Interviewer: An exposed phenylalanine on a helix marks this site on a DUF2922 domain-containing protein from Oceanobacillus.

The target reads: MKITYSILYKNGHEDIVVQPLNDDNFKRIQKINGVIQTSIENNLDGRVTIGDESTDVKTIRLSEVARVHYQFSEE

The starting nanobody, numbered sequentially, reads: QVQLQESGGGLVQAGGSLRLSCAASGTIFLILSKGWYRQAPGKERELVASIFSSGSTNYADSVKGRFTISRDNAKNTVYLQMNSLKPEDTAVYYCAVQRIVNPSSLEYYTYWGQGTQVTVSS

Predicted complex (target, then binder):
């Protein structure tokens, strides 16, 4: 299973980030998703790092985010 | 909501084998994990084996090397092959499924079957 984040920034740019979801990272990703939601709802300046661990990650400044779309796949 | 139906329980001699099956129906997408739990009389329900959506498996120490969890995704079915059964394995065995109910928070709900009795005689 993986999550694809589609991140729309306030300036109109978009990032797409693929996050693997497994036993080892499930709780960490739950916490990250909570930070995303809280920061967007309250317009807070938070940061999260998401992606394929040490090989393809992005650090996202949440105060610049307008919307996050979550898509799941069973791969 | 997910509905779970266990089968394959029964009475077996020590050293014998049983295969439990659990068929899932209803809302069977966003399934995080599937598993088997057991509860012996006077004891708390305990994890026996689980399989995560990635295929990664986890076993209780007491069943490692004797029990094998597997799945058939096309049939929405999870199995527990129980070999070298011991009287201590006597319990009601429950199928469980964890389904993500909020994609953004990754909140999940655990759905339970009604259980199937496994009795291992000496």
């Amino acid at each position: 299973m993986k999550i694809t984040y589609s991140i729309l920034y306030k300036n109109g740019h978009e990032d797409i980030v693929v996050q693997p979801l497994n036993d080892d990272n499930f709780k960490r990703i739950q916490k990250i998703n909570g930070v995303i939601q809280t920061s967007i709802e309250n317009n807070l300046d938070g940061r999260v790092t998401i992606g394929d661990e040490s090989t393809d990650v992005k650090t996202i400044r949440l105060s610049e985010v307008a919307r996050v779309h979550y898509q799941f796949s069973e791969e | 909501q997910v509905q779970l139906q266990e089968s394959g329980g029964g009475l077996v001699q020590a050293g014998g084998s049983l295969r439990l099956s659990c068929a899932a129906s209803g809302t069977i997408f966003l399934i995080l994990s599937k598993g088997w739990y057991r509860q012996a009389p006077g004891k708390e329900r305990e994890l026996v084996a689980s399989i995560f959506s990635s295929g990664s498996t986890n076993y209780a120490d007491s069943v490692k090397g004797r029990f094998t969890i597997s799945r058939d995704n096309a049939k929405n079915t999870v199995y527990l092959q129980m070999n070298s059964l011991k009287p201590e394995d006597t319990a009601v065995y429950y199928c469980a499924v964890q389904r993500i109910v909020n994609p953004s928070s990754l909140e999940y709900y655990t759905y339970w079957g009604q259980g199937t009795q496994v009795t291992v005689s000496s």

How do they meet?

Designer: Every structure and outcome here is computed, and none is measured. That phenylalanine, target F26, meets binder L32, F52, L106 and Y108. Target F72, on a strand, meets binder L30, I100, P103 and L106.

Interviewer: First comes I31M+S104T. I31 in CDR1 grazes target M1 and E74. S104 in CDR3 rests on target Y70 and hydrogen-bonds through its backbone to N33. Does this help or hurt?

Designer: Neither, by prediction, so the starting design remains the incumbent. T104 keeps both contacts, and M31 stays peripheral.

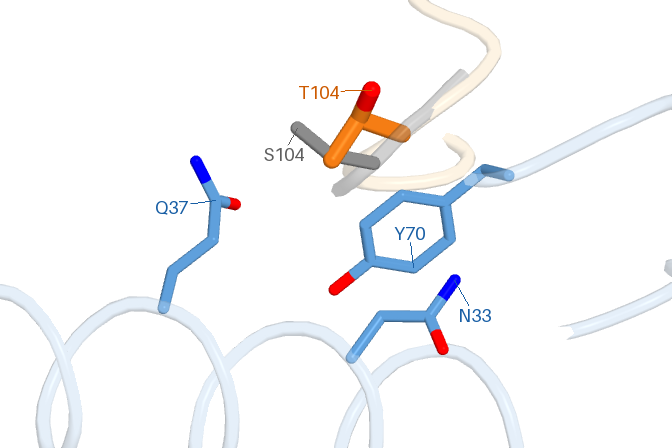
S104T near target N33, Q37 and Y70, with the old side chain gray, the new one orange and target residues blue. Only one of the repeated predictions is pictured each time, with dashes for its possible hydrogen bonds; a bond that most other predictions lack is treated as absent in the text.

Interviewer: In CDR2, S53 touches target M1 and S56 hydrogen-bonds to D23. Does S53E+S56F compromise binding?

Designer: Yes, it's predicted to, and the mutant has no reliable placement. Phenylalanine cannot make that hydrogen bond, and glutamate may repel the acidic target loop.

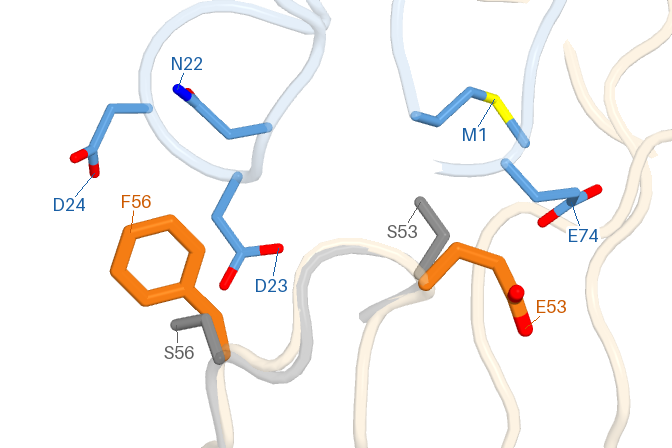
S53E+S56F laid onto the earlier pose, near target M1, N22, D23, D24 and E74.

Interviewer: F29 in CDR1 makes no lasting contact, and S105 in CDR3 brushes target Q30. Is binding better after F29S+S105R?

Designer: Better, yes, as modelled, and both carry forward. R105 lies against target Q37 and forms a salt bridge with E41, while S29 stays clear. Arginine's reach and charge plausibly explain the gain, though the substitutions come together.

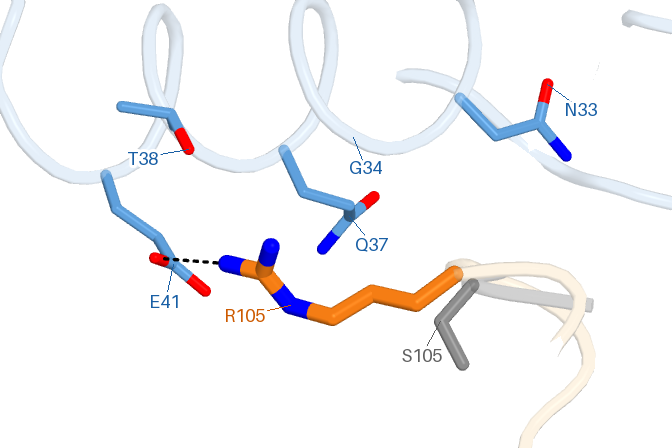
S105R beside target N33, Q37, T38 and E41.

Interviewer: L32 in CDR1 leans on target F26. Is L32T expected to enhance or reduce affinity?

Designer: Expected to reduce it. Threonine still touches F26 and adds target M1, but this shorter, more polar side chain probably covers the ring less well.

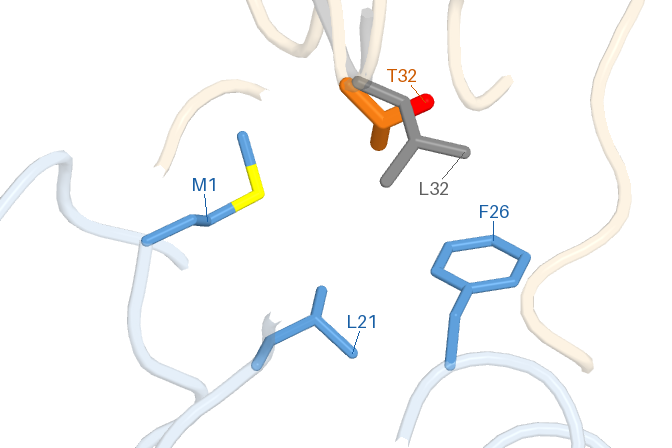
L32T with target M1, L21 and F26.

Interviewer: I31 skims target M1, while S104 now contacts Q37 as well as N33 and Y70. Would I regret ordering I31F+S104N?

Designer: Probably, as predicted binding gets worse. N104 retains Q37 and Y70 but loses the backbone bond to N33, a possible cause. F31 hardly engages the target.

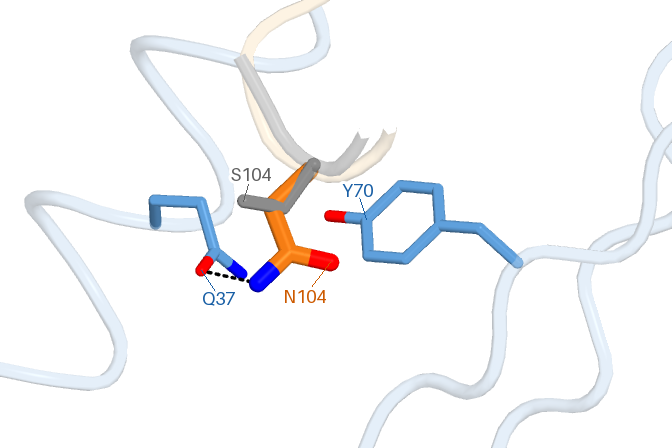
S104N beside target Q37 and Y70.

Interviewer: R105 holds the salt bridge. L106 nestles among target L21, F26, I29, Q30 and F72, its backbone bonded to Q30. Does R105S+L106F help or hurt?

Designer: It hurts badly in the prediction, leaving no dependable pose. Serine gives up the charge pair, and phenylalanine may crowd leucine's niche.

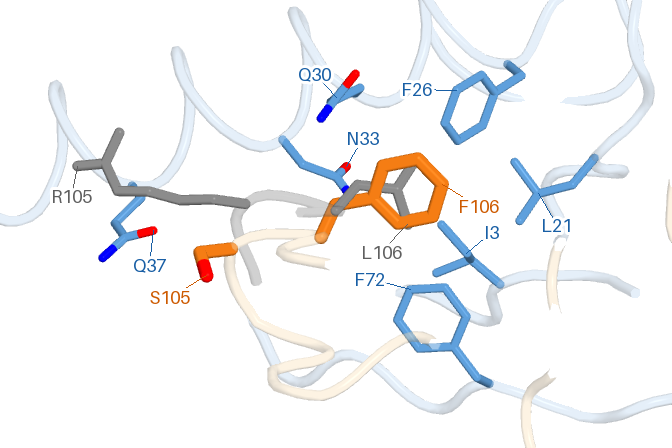
R105S+L106F amid target I3, L21, F26, Q30, N33, Q37 and F72.

Interviewer: S104 meets target N33, Q37 and Y70, and Y108 in CDR3 lies on F26. Does S104F+Y108R compromise binding?

Designer: Yes, severely, as computed, and the binder's position becomes uncertain. A ring may be too bulky at 104, or a charge unwelcome beside target F26.

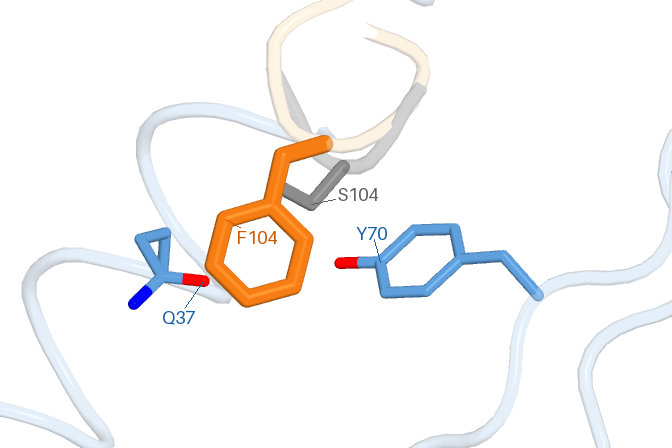
S104F near target Q37 and Y70.

Interviewer: Starting from that same serine and its contacts, is binding better after S104P alone?

Designer: Predicted binding is better, and this becomes the incumbent. P104 preserves the N33 bond and the Q37 and Y70 packing. Binder L106 gains target I3 and N33, although I100 leaves F72. Proline likely stiffens the loop in a suitable shape, and its carbonyl can still accept a hydrogen bond.

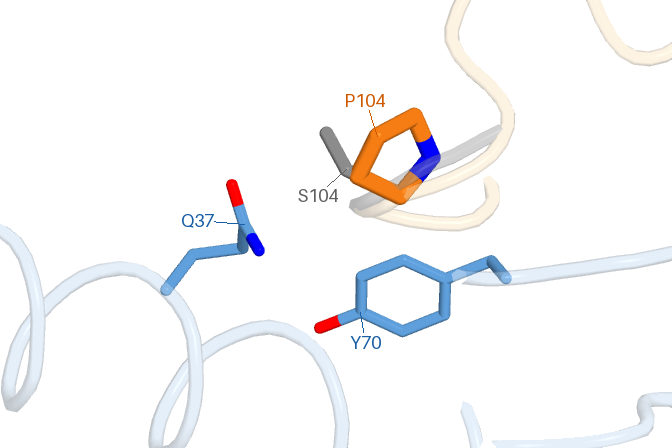
S104P against target Q37 and Y70.

Interviewer: In CDR1, L30 rests on target F72, while S33 has no consistent contact. Should L30Y+S33G enhance or reduce affinity?

Designer: It's expected to reduce it greatly. Y30 keeps F72 and adds packing and a backbone bond with target E74, while binder L106 loses N33. The contacts don't explain so large a drop.

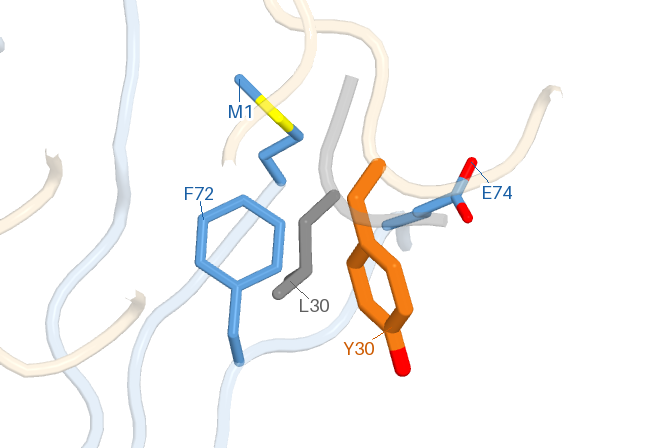
L30Y near target M1, F72 and E74.

Interviewer: L30 and CDR3's P103 both touch target F72. Is L30Y+P103F an order I'd regret?

Designer: Not really. Predicted binding is about unchanged, and the incumbent stays. F103 keeps F72, while Y30 spreads over target M1, F72, S73 and E74, with hydrogen bonds to F72 and E74. Binder F52 loses N22 and F26, and S56 loses D23, so gains may offset losses.

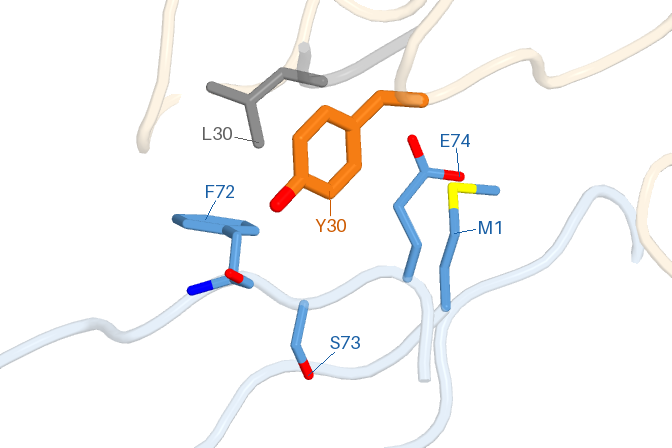
L30Y with target M1, F72, S73 and E74.

Interviewer: Does L30Y by itself, replacing that leucine on target F72, help or hurt?

Designer: It's predicted to hurt a great deal, despite retaining F72 and bonding to E74 through its backbone. Binder L106 again loses N33. Tyrosine alone can therefore account for the drop seen with S33G, and F103 appears to compensate, perhaps by changing how the binder sits.

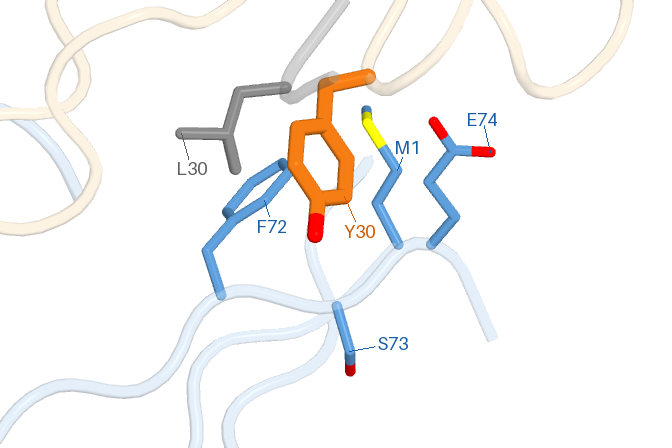
L30Y beside target M1, F72, S73 and E74.

Interviewer: L30 contacts target F72, and F52 in CDR2 covers N22, D23 and F26. Does L30Y+F52Y compromise binding?

Designer: Yes, heavily, by prediction, with no convincing pose. Since L30Y is already costly, this says little about the added hydroxyl at 52.

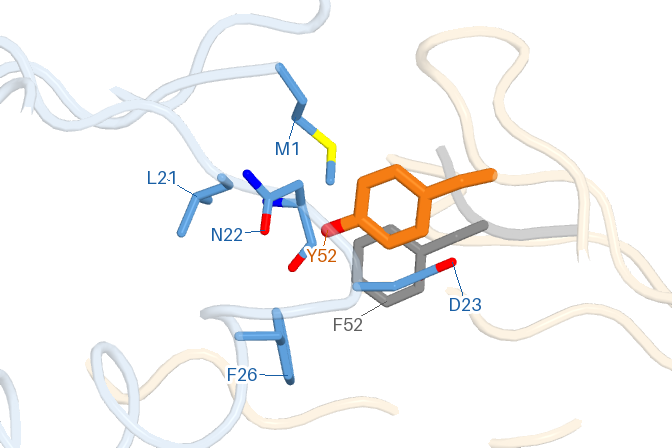
F52Y near target M1, L21, N22, D23 and F26.

Interviewer: S54 in CDR2 touches target N22, and R105 engages Q37 and E41. Is binding better after S54T+R105P?

Designer: No, modelled binding is far worse, and the pose is unresolved. Proline removes the salt bridge and may distort CDR3, though threonine could contribute.

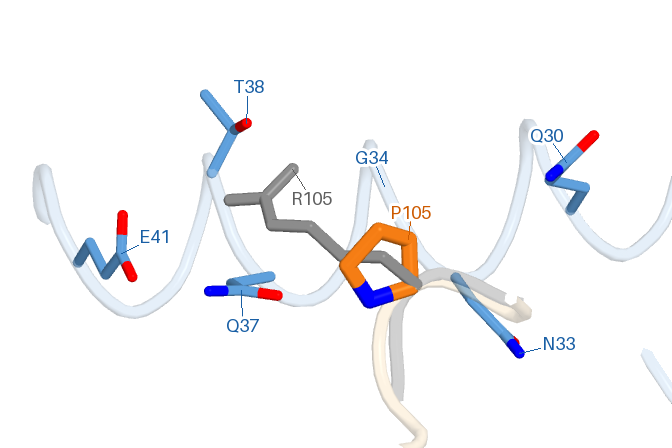
R105P beside target Q30, N33, Q37, T38 and E41.

Interviewer: P103 sits on target F72, and its CDR3 neighbor E107 just reaches Q30. Is P103F+E107S expected to enhance or reduce affinity?

Designer: Expected to enhance it, and both carry forward. F103 stays on F72, and S107 grazes target F26 and Q30. Binder L30 gains M1 and a backbone bond to E74, and L32 gains D23. F52 and S56 shed the same contacts as in the earlier F103 mutant, suggesting that phenylalanine shifts the fit. Removing a negative charge may also matter.

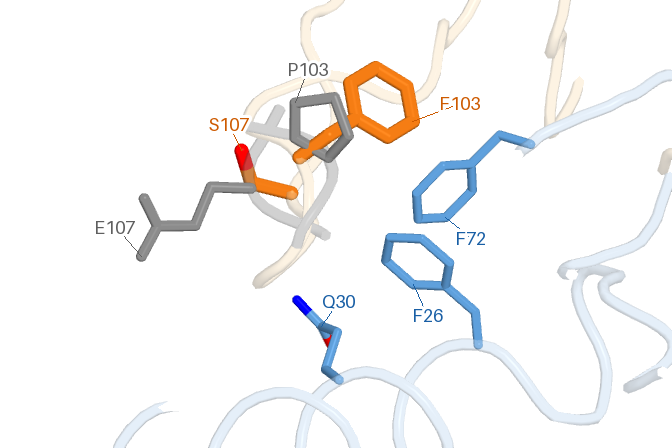
P103F+E107S with target F26, Q30 and F72.

Interviewer: Binder S29 now brushes target E74, and P104 holds N33, Q37 and Y70. Would I regret S29T+P104A?

Designer: Probably, since computed binding is much worse. T29 remains marginal, and A104 keeps N33 and Y70 but loses Q37. Binder L106 gains contacts, while L30, L32 and S53 lose some. A looser CDR3 is a plausible cause, though not an isolated one.

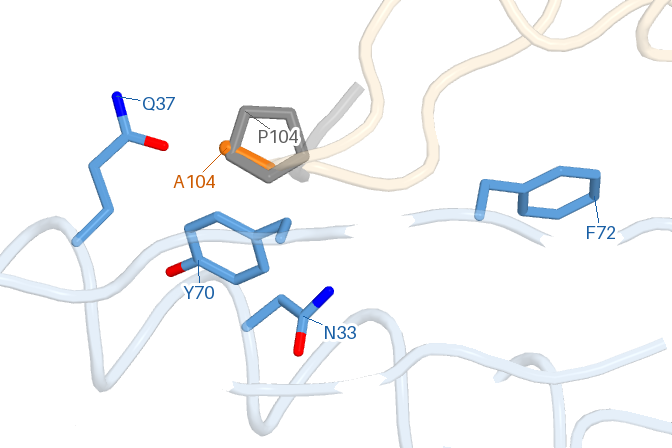
P104A near target N33, Q37, Y70 and F72.

Interviewer: F103 lies against target F72, and Y108 against F26. Does F103P+Y108L help or hurt?

Designer: It's predicted to help, giving a new incumbent. Both positions keep their partners. Binder R105 adds a hydrogen bond to target T38, while S53 loses one to D23's backbone. Adjacent prolines may steady the loop, and leucine may fit F26 more snugly, but their effects can't be separated.

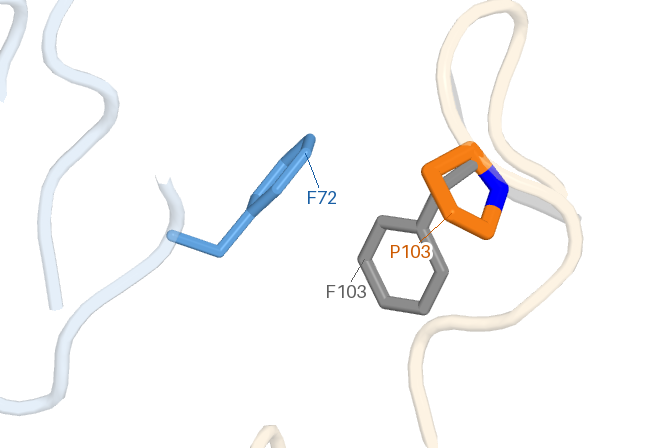
F103P against target F72.

Interviewer: Which design comes out best overall?

Designer: That last mutant, which differs from the start by F29S+S104P+S105R+E107S+Y108L. Its predicted binding is far better, with a confidently modelled interface.

Its sequence is: QVQLQESGGGLVQAGGSLRLSCAASGTISLILSKGWYRQAPGKERELVASIFSSGSTNYADSVKGRFTISRDNAKNTVYLQMNSLKPEDTAVYYCAVQRIVNPPRLSLYTYWGQGTQVTVSS

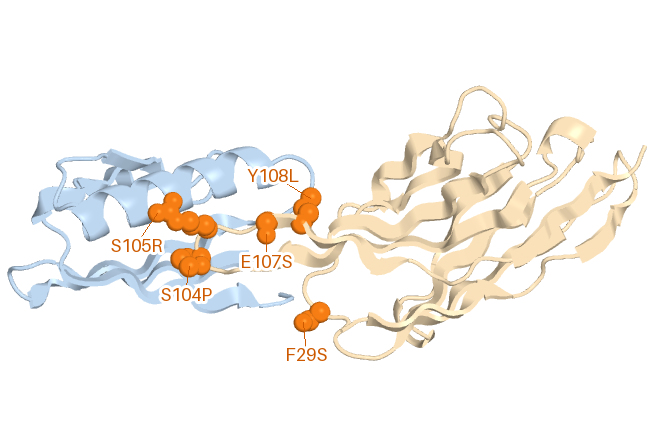
The whole final complex, with the target pale blue, the binder pale orange and side chains that differ from the start as orange spheres.

Interviewer: So what does this target want from a binder?

Designer: The predictions favor nonpolar cover for its exposed rings: binder L32, I100, L106 and L108 on target F26, and binder L30, P103 and L106 on F72. Position 103 also accepts phenylalanine. Along the helix, they favor proline at 104, with its backbone bonded to target N33, and arginine at 105, reaching Q37, T38 and E41. Small polar serines at binder 53 and 54 supply hydrogen bonds to target D23.

They disfavor threonine at 32, and tyrosine at 30 without F103. On the weaker evidence of paired substitutions, they also argue against losing R105 or P104, putting rings at 104 or 106, placing a charge at 108, or adding acid and bulk to CDR2.